# Designing a minibinder against the Halomicrobium DUF7344 protein

The target is a DUF7344 domain-containing protein from Halomicrobium.

Target sequence: MSEKHPGSGDESERERIDRLYDVLSHERRRFVLRSLLDHRTLALADLAELVAERNHDVDFPDVPEEAVLRIYATLHHNHLPKLAEAGLVTYDEEGELVSLSAADQRAHVETLLSVVGPE

Starting binder: SDAFFEYYENLDFNSPADRFRYIMLKRQKKRAERLIAALEAAGGSEESRSQIRLLRELLERLEELIEFFERRARR

The predicted pose of the binder on its target:
């Protein structure tokens, strides 16, 4: 056992940590999680506006519509699926609602954010 | 802080991206270590023990990544 071994239950926890670290390495995904810590559930459109306001350092409606639409698309097609796959959010694609996963994940989310990318 | 910057000055990274990743990994490691120490000092709730276990798994991963970049840089 001198080398890494992916097998058993330790592998499952290792794989979980690897996935969580990778997902959290992107600033936009960290901001999404922080927004959900504050709001617990957000409509995708509202989340896209929050991200756009942060990127442009202005309040809606002064944010360019094109920027919001680009962010909406990247959230829908990329970031939210990755966050959901990692178990960090629940993304109801039909309802376009995003929520933080169950309460037992909240402490872990806060912990990981403080290490990976605090503000 | 400045201490991180000084520590790695003896390493020659192949690219600015590698240097940036290394710096961020070292910062993340320090934050994880500090948080473990704080949780241990606060006493042993099950939530705190769960957080410490998560952080120790994360530290193991961070140390592997740091070693990877150190090997790439030693030339």
């Amino acid at each position: 056992m001198s080398e890494k071994h992916p097998g058993s239950g330790d592998e499952s926890e290792r794989e979980r940590i690897d996935r969580l670290y990778d997902v959290l390495s992107h600033e936009r995904r960290r901001f999404v999680l922080r927004s959900l810590l504050d709001h617990r559930t957000l409509a995708l459109a509202d989340l896209a506006e929050l991200v756009a306001e942060r990127n442009h350092d202005v309040d809606f409606p002064d944010v360019p519509e094109e920027a919001v639409l680009r962010i909406y698309a990247t959230l829908h097609h990329n970031h939210l699926p990755k966050l959901a796959e990692a178990g960090l959010v629940t993304y109801d694609e039909e309802g376009e609602l995003v929520s933080l996963s169950a309460a037992d994940q909240r402490a872990h989310v806060e912990t990981l954010l403080s290490v990976v990318g605090p503000e | 802080s400045d201490a991180f910057f000084e520590y790695y000055e003896n390493l020659d990274f192949n690219s600015p991206a590698d240097r940036f990743r290394y710096i961020m990994l070292k910062r993340q490691k320090k934050r994880a270590e500090r948080l473990i120490a704080a949780l241990e000092a606060a006493g042993g709730s099950e939530e705190s023990r769960s957080q410490i276990r998560l952080l120790r798994e994360l530290l193991e991963r961070l140390e592997e990544l740091i070693e990877f970049f150190e090997r790439r840089a030693r030339r």

All structures here are models, and every effect on binding is computed from them, not measured.

## R31->F + L55->I

Binder R31 lies against target V115 and P118 and hydrogen-bonds to the V115 backbone, while binder L55 touches target T111. The candidate ranks far lower than the starting design and has no reliable placement on the target. Phenylalanine cannot make that hydrogen bond, and isoleucine branches close to the helix backbone, but neither replacement is isolated. The starting design remains the running best.

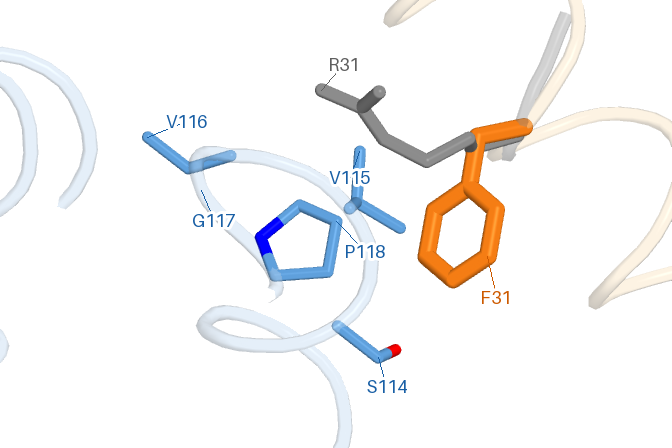
R31->F, overlaid on the earlier pose beside target V115 and P118, with the old side chain gray, the new one orange and target residues blue. Dashes in these pictures mark polar contacts in a single prediction; a bond that most other predictions lack is treated as absent in the text.

## A32->G + L35->M + L54->E

In the binder's second helix, A32 meets target V115, and L35 grazes T111, S114 and V115. Binder L54, in the third helix, rests against target I17, H108 and L112. The set is predicted to be severely damaging, and no convincing complex forms. Putting a charge in a largely hydrophobic patch is a plausible cause, and glycine may also loosen the helix.

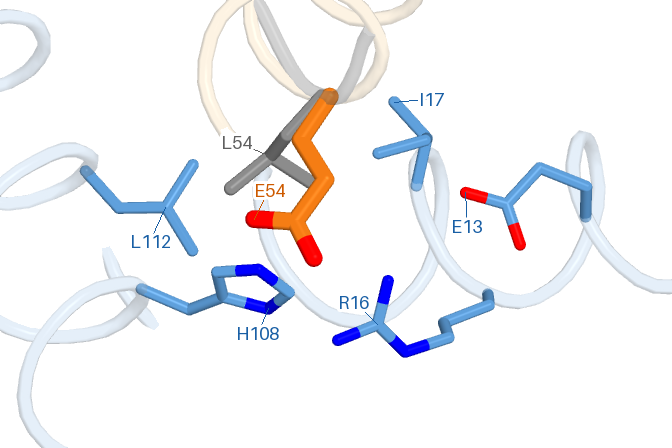
L54->E, overlaid on the earlier pose near target I17, H108 and L112.

## L25->M + R31->T + E57->W

Binder L25 just brushes target Y21, R31 reaches V115 and P118, and E57 lies along E13 and I17. Against the running best, this combination is computed to be strongly unfavorable. The binding geometry is uncertain, though threonine may be too short for the target's C-terminal loop and tryptophan too bulky beside I17.

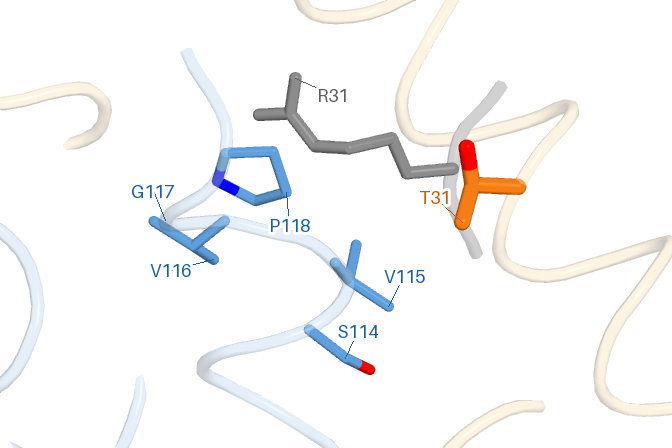
R31->T beside target residues S114 through P118.

## E47->F + R61->Q + E64->D

Binder E47 touches target A107, while binder R61 and E64 form salt bridges with target D18 and R14, respectively. The candidate ranks much lower, without a trustworthy docking arrangement. Glutamine removes one charge and aspartate shortens the reach of another, which could weaken both pairings.

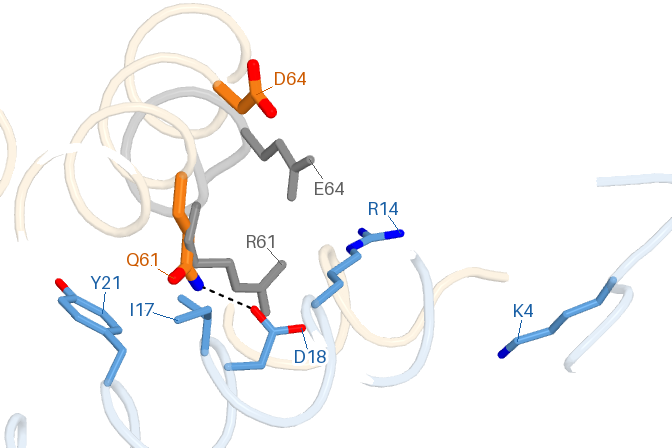
R61->Q + E64->D near target R14 and D18.

## L25->K + L54->M

These replacements alter the light touch of binder L25 on target Y21 and the seat of L54 among target I17, H108 and L112. They are computed to be unfavorable, so the running best stands. K25 gains a hydrogen bond to Y21, but M54 trades I17 for T111, and binder E57 loses target E13. Reduced coverage of the target's N-terminal helix may outweigh the new bond.

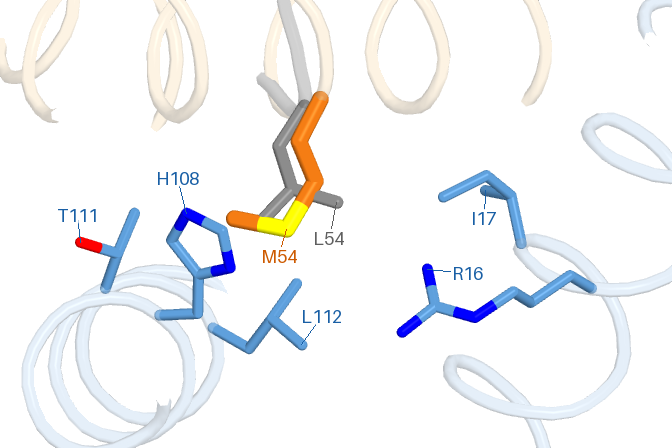
L54->M among target I17, H108, T111 and L112.

## E47->V + L54->Y + E64->W

Binder E47 contacts target A107, L54 sits between I17 and L112, and E64 pairs with R14. Replacing them together is predicted to be highly damaging, leaving the binder's position unresolved. Tyrosine may overfill the leucine's space, and tryptophan cannot keep the salt bridge.

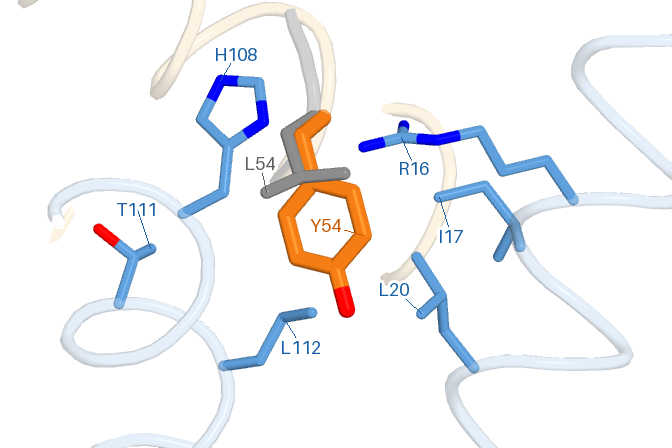
L54->Y, overlaid on the earlier pose near target I17, H108 and L112.

## L25->V + L58->E

Binder L25 is at the margin of target Y21, whereas L58 contacts both Y21 and V115. The pair ranks far below the running best and yields no dependable complex. I suspect the glutamate, since burying a carboxylate between a ring and a valine is costly.

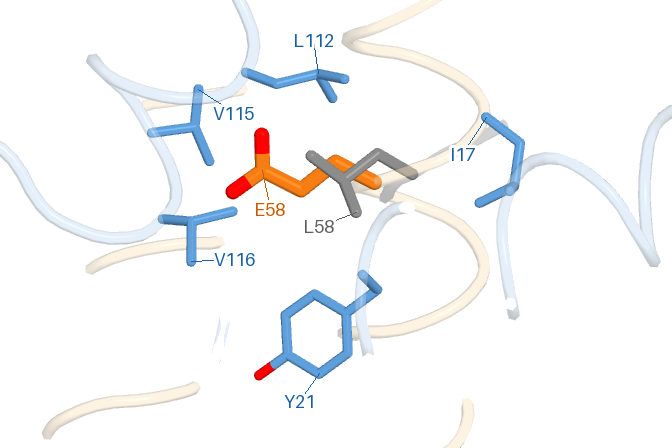
L58->E, overlaid on the earlier pose near target Y21 and V115.

## Q28->E + R31->L + L55->E

Binder Q28 lies against target Y21, V115 and V116, hydrogen-bonding to Y21 and the V116 backbone. Binder R31 bonds to the target's V115 backbone, and L55 touches T111. The result is computed to be very unfavorable, with no settled orientation. Extra negative charge probably suits this acidic target poorly, especially near its nonpolar side chains.

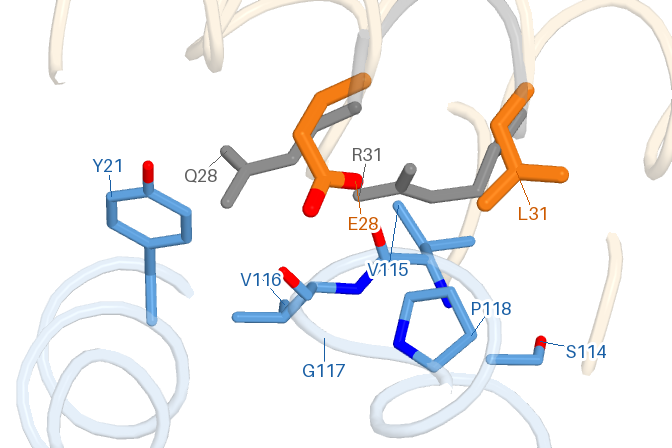
Q28->E + R31->L, overlaid on the earlier pose near target Y21, V115 and V116.

## L25->P + L54->A + L65->I

Binder L25 and L65 flank target Y21, the former only loosely, and L54 covers target I17, H108 and L112. This candidate ranks much lower and cannot be placed with confidence. Proline could disrupt the second helix, while alanine would leave much of the L54 site empty.

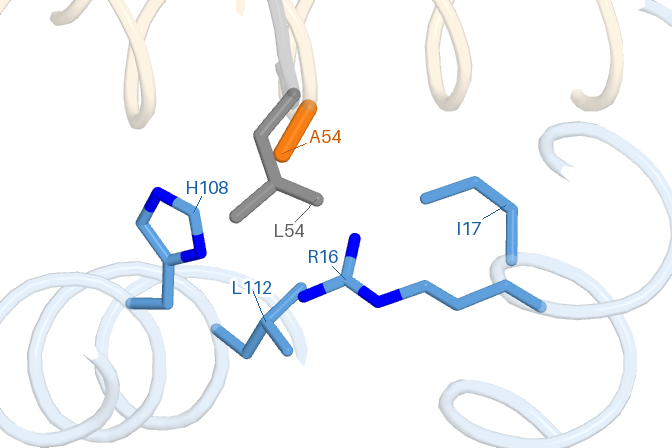
L54->A, overlaid on the earlier pose near target I17, H108 and L112.

## L55->Y + L58->Y

Binder L55 meets target T111, and L58 spans Y21 and V115. The double replacement is predicted to be severely damaging, and the models give no credible binding mode. Tyrosines on successive helical turns may simply be too large to let the helices approach.

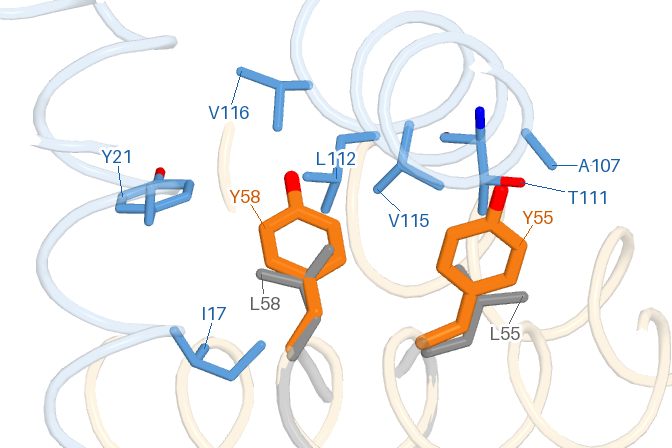
L55->Y + L58->Y, overlaid on the earlier pose near target Y21, T111 and V115.

## N10->H + Q28->A + S48->I

Binder N10 and S48 make no consistent contact with the target, while Q28 engages target Y21, V115 and V116. The candidate ranks far lower, with its placement in doubt. Shortening Q28 is the only direct loss at the interface, although the other replacements could affect the fold.

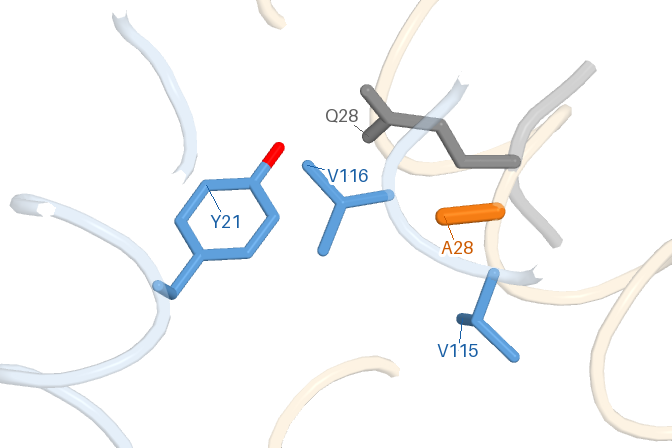
Q28->A near target Y21, V115 and V116.

## Q28->A + Q51->R

Binder Q28 hydrogen-bonds to target Y21 and V116, and Q51 does so to T111. Changing both is computed to be strongly unfavorable, again without a well-defined complex. Q28->A has now appeared in two poor candidates, suggesting that alanine is too small here, though it is never tested alone.

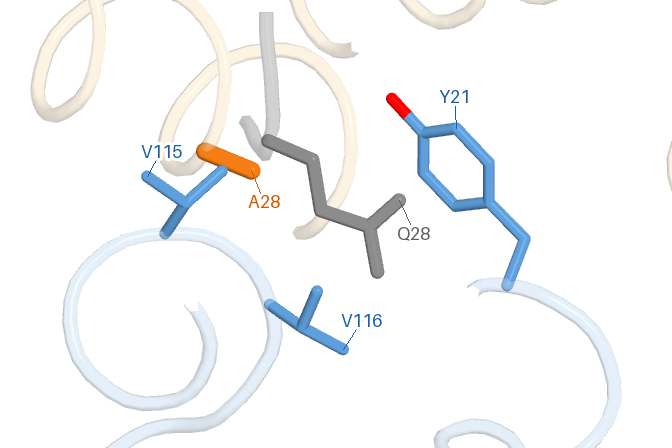
Q28->A with target Y21, V115 and V116.

## L35->S + Q51->I + L55->A

All these binder positions face target T111: L35 glances off it, Q51 hydrogen-bonds to it and L55 leans on it. The combination ranks far below the running best, and docking is inconclusive. Losing the hydrogen bond while shrinking both leucines may leave this stretch poorly supported.

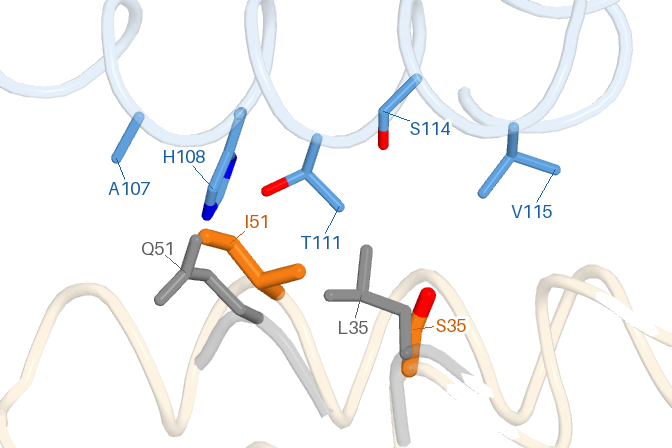
L35->S + Q51->I, overlaid on the earlier pose near target T111 and S114.

## R31->S + A32->V

Binder R31 and A32 both contact target V115, with R31 extending to P118. These replacements are predicted to be highly damaging, and no clear arrangement emerges. Serine likely falls short of the loop, while valine may crowd a close approach between helices.

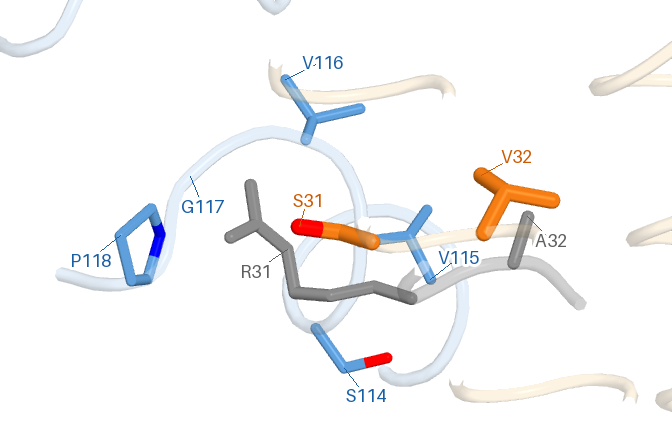
R31->S + A32->V beside target V115 and P118.

## D2->S + L55->A

Binder D2, in the first helix, has no lasting target contact, and L55 rests on target T111. The pair is computed to be favorable and becomes the running best.

S2 stays clear of the target, and A55 only skims T111. Binder L54 now reaches target T111, and R31 and Q51 gain hydrogen bonds to the backbones of target S114 and A107, respectively, although R61 loses its packing against target D18. The smaller side chain may let the helices settle closer, but removing the charge at position 2 could also contribute. The earlier setback involving L55->A therefore probably reflects its accompanying replacements.

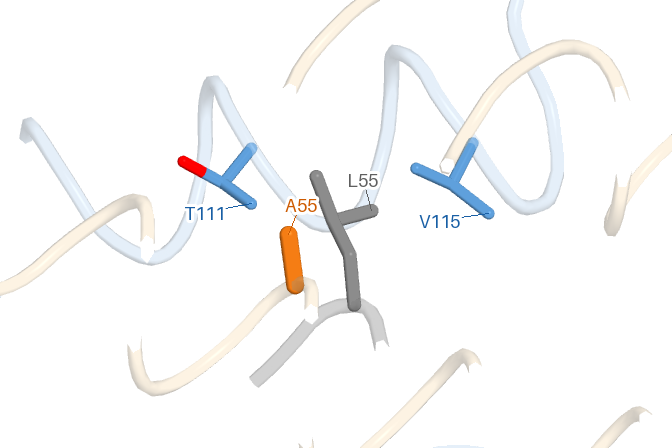
L55->A near target T111 and V115.

## A32->V + E57->K

In the running best, binder A32 touches target V115. Binder E57 lies against target I17 and forms a salt bridge with R16, close to the like charge of E13. The candidate ranks much lower.

V32 keeps V115, and K57 pairs with E13 but sits near the target's positive K4 and R16. Binder Q28 loses Y21 and its bond to V116, while the binder's first helix picks up target D18, Y21 and D22. This suggests a shifted fit, with lysine exchanging one repulsion for another.

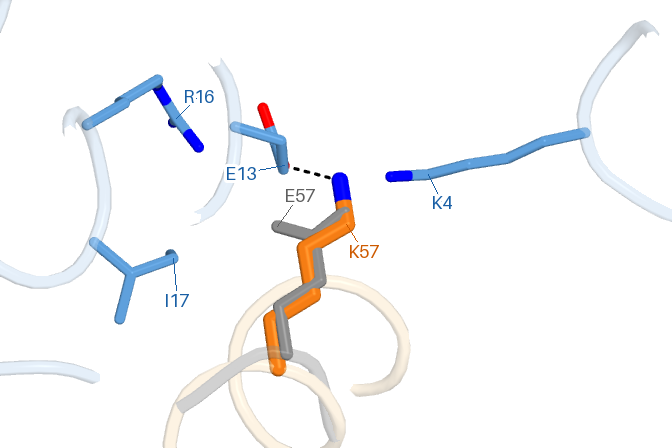
E57->K among target K4, E13, R16 and I17.

## E47->G + L62->F + E64->G

Binder E47 contacts target A107, L62 contacts Y21, and E64 pairs with R14. The set is predicted to be severely damaging, so the running best is unchanged. F62 keeps Y21 and adds V115, but neither glycine holds a contact, and binder Q51 loses its bond to target A107. Glycines may also destabilize the third helix, masking any benefit from the ring.

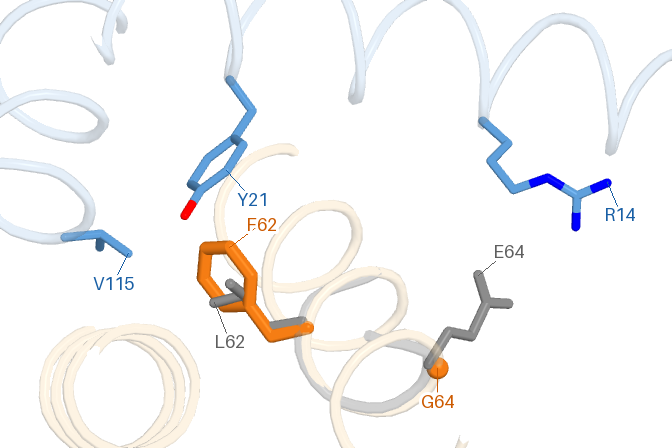
L62->F + E64->G near target R14, Y21 and V115.

## R31->Y + Q51->R + E57->L

Binder R31 hydrogen-bonds to the backbone of target S114 and V115, Q51 bonds to A107 and T111, and E57 sits among E13, R16 and I17. Together the replacements are predicted to be advantageous, and they are carried forward.

Y31 gives up the hydrogen bonds and lies across target V115, G117 and P118. R51 keeps the T111 bond and adds a salt bridge to target E110. L57 covers target E13 and I17, shedding both the repulsion and the R16 pairing. Binder L58 gains target I17 and a backbone hydrogen bond to Y21, while Q28 loses its hydrogen bonds.

Broader nonpolar contact and the new charge pair probably outweigh the losses, though no replacement earns sole credit. The contacts do not explain why tyrosine works in this combination when phenylalanine did not in the first.

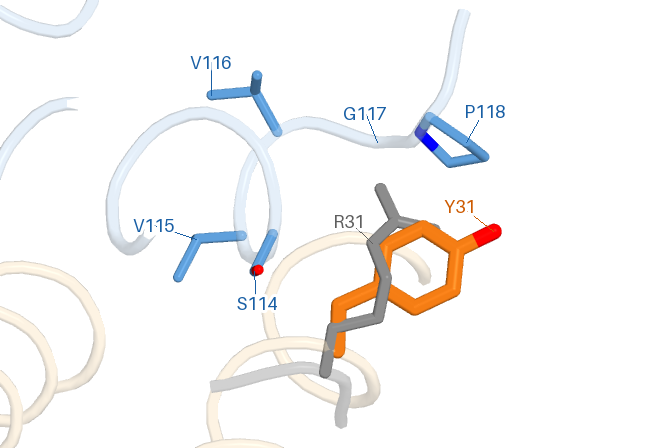
R31->Y beside target V115, G117 and P118.

## The final design

The best design overall carries D2->S + R31->Y + Q51->R + L55->A + E57->L. It ranks far higher than the starting design, with a confidently predicted interface.

Final sequence: SSAFFEYYENLDFNSPADRFRYIMLKRQKKYAERLIAALEAAGGSEESRSRIRLARLLLERLEELIEFFERRARR

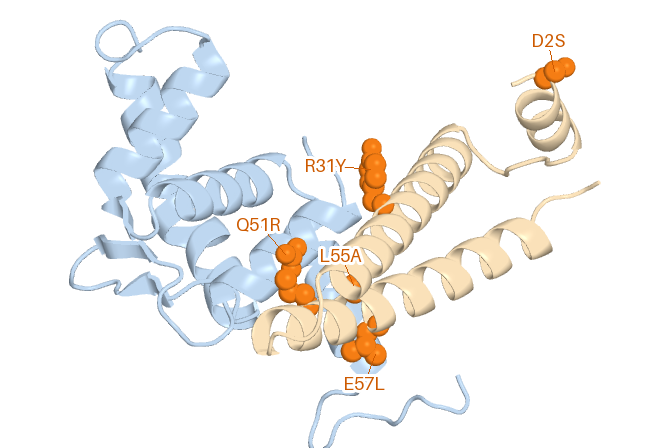
The whole final complex, with the target pale blue, the binder pale orange and side chains that differ from the start as orange spheres.

## What this target wants

The predictions favor a leucine-rich face on the binder's third helix: L54 against target H108 and T111, L57 against E13 and I17, L58 among I17, Y21, L112 and V115, and L62 against Y21. Arginines flank this face, with binder R51 paired to target E110 and R61 to D18.

On the binder's second helix, they favor Q28 against target V116, a small A32 against V115, L35 along T111 and S114, and Y31 over the C-terminal loop. A small residue also appears to suit binder position 55.

The models argue against charges or large rings at binder positions 54 and 58, alanine at 28, valine at 32, lysine at 57, and glycine or proline within the contacting helices. Every candidate combines replacements, so each of these preferences remains an inference.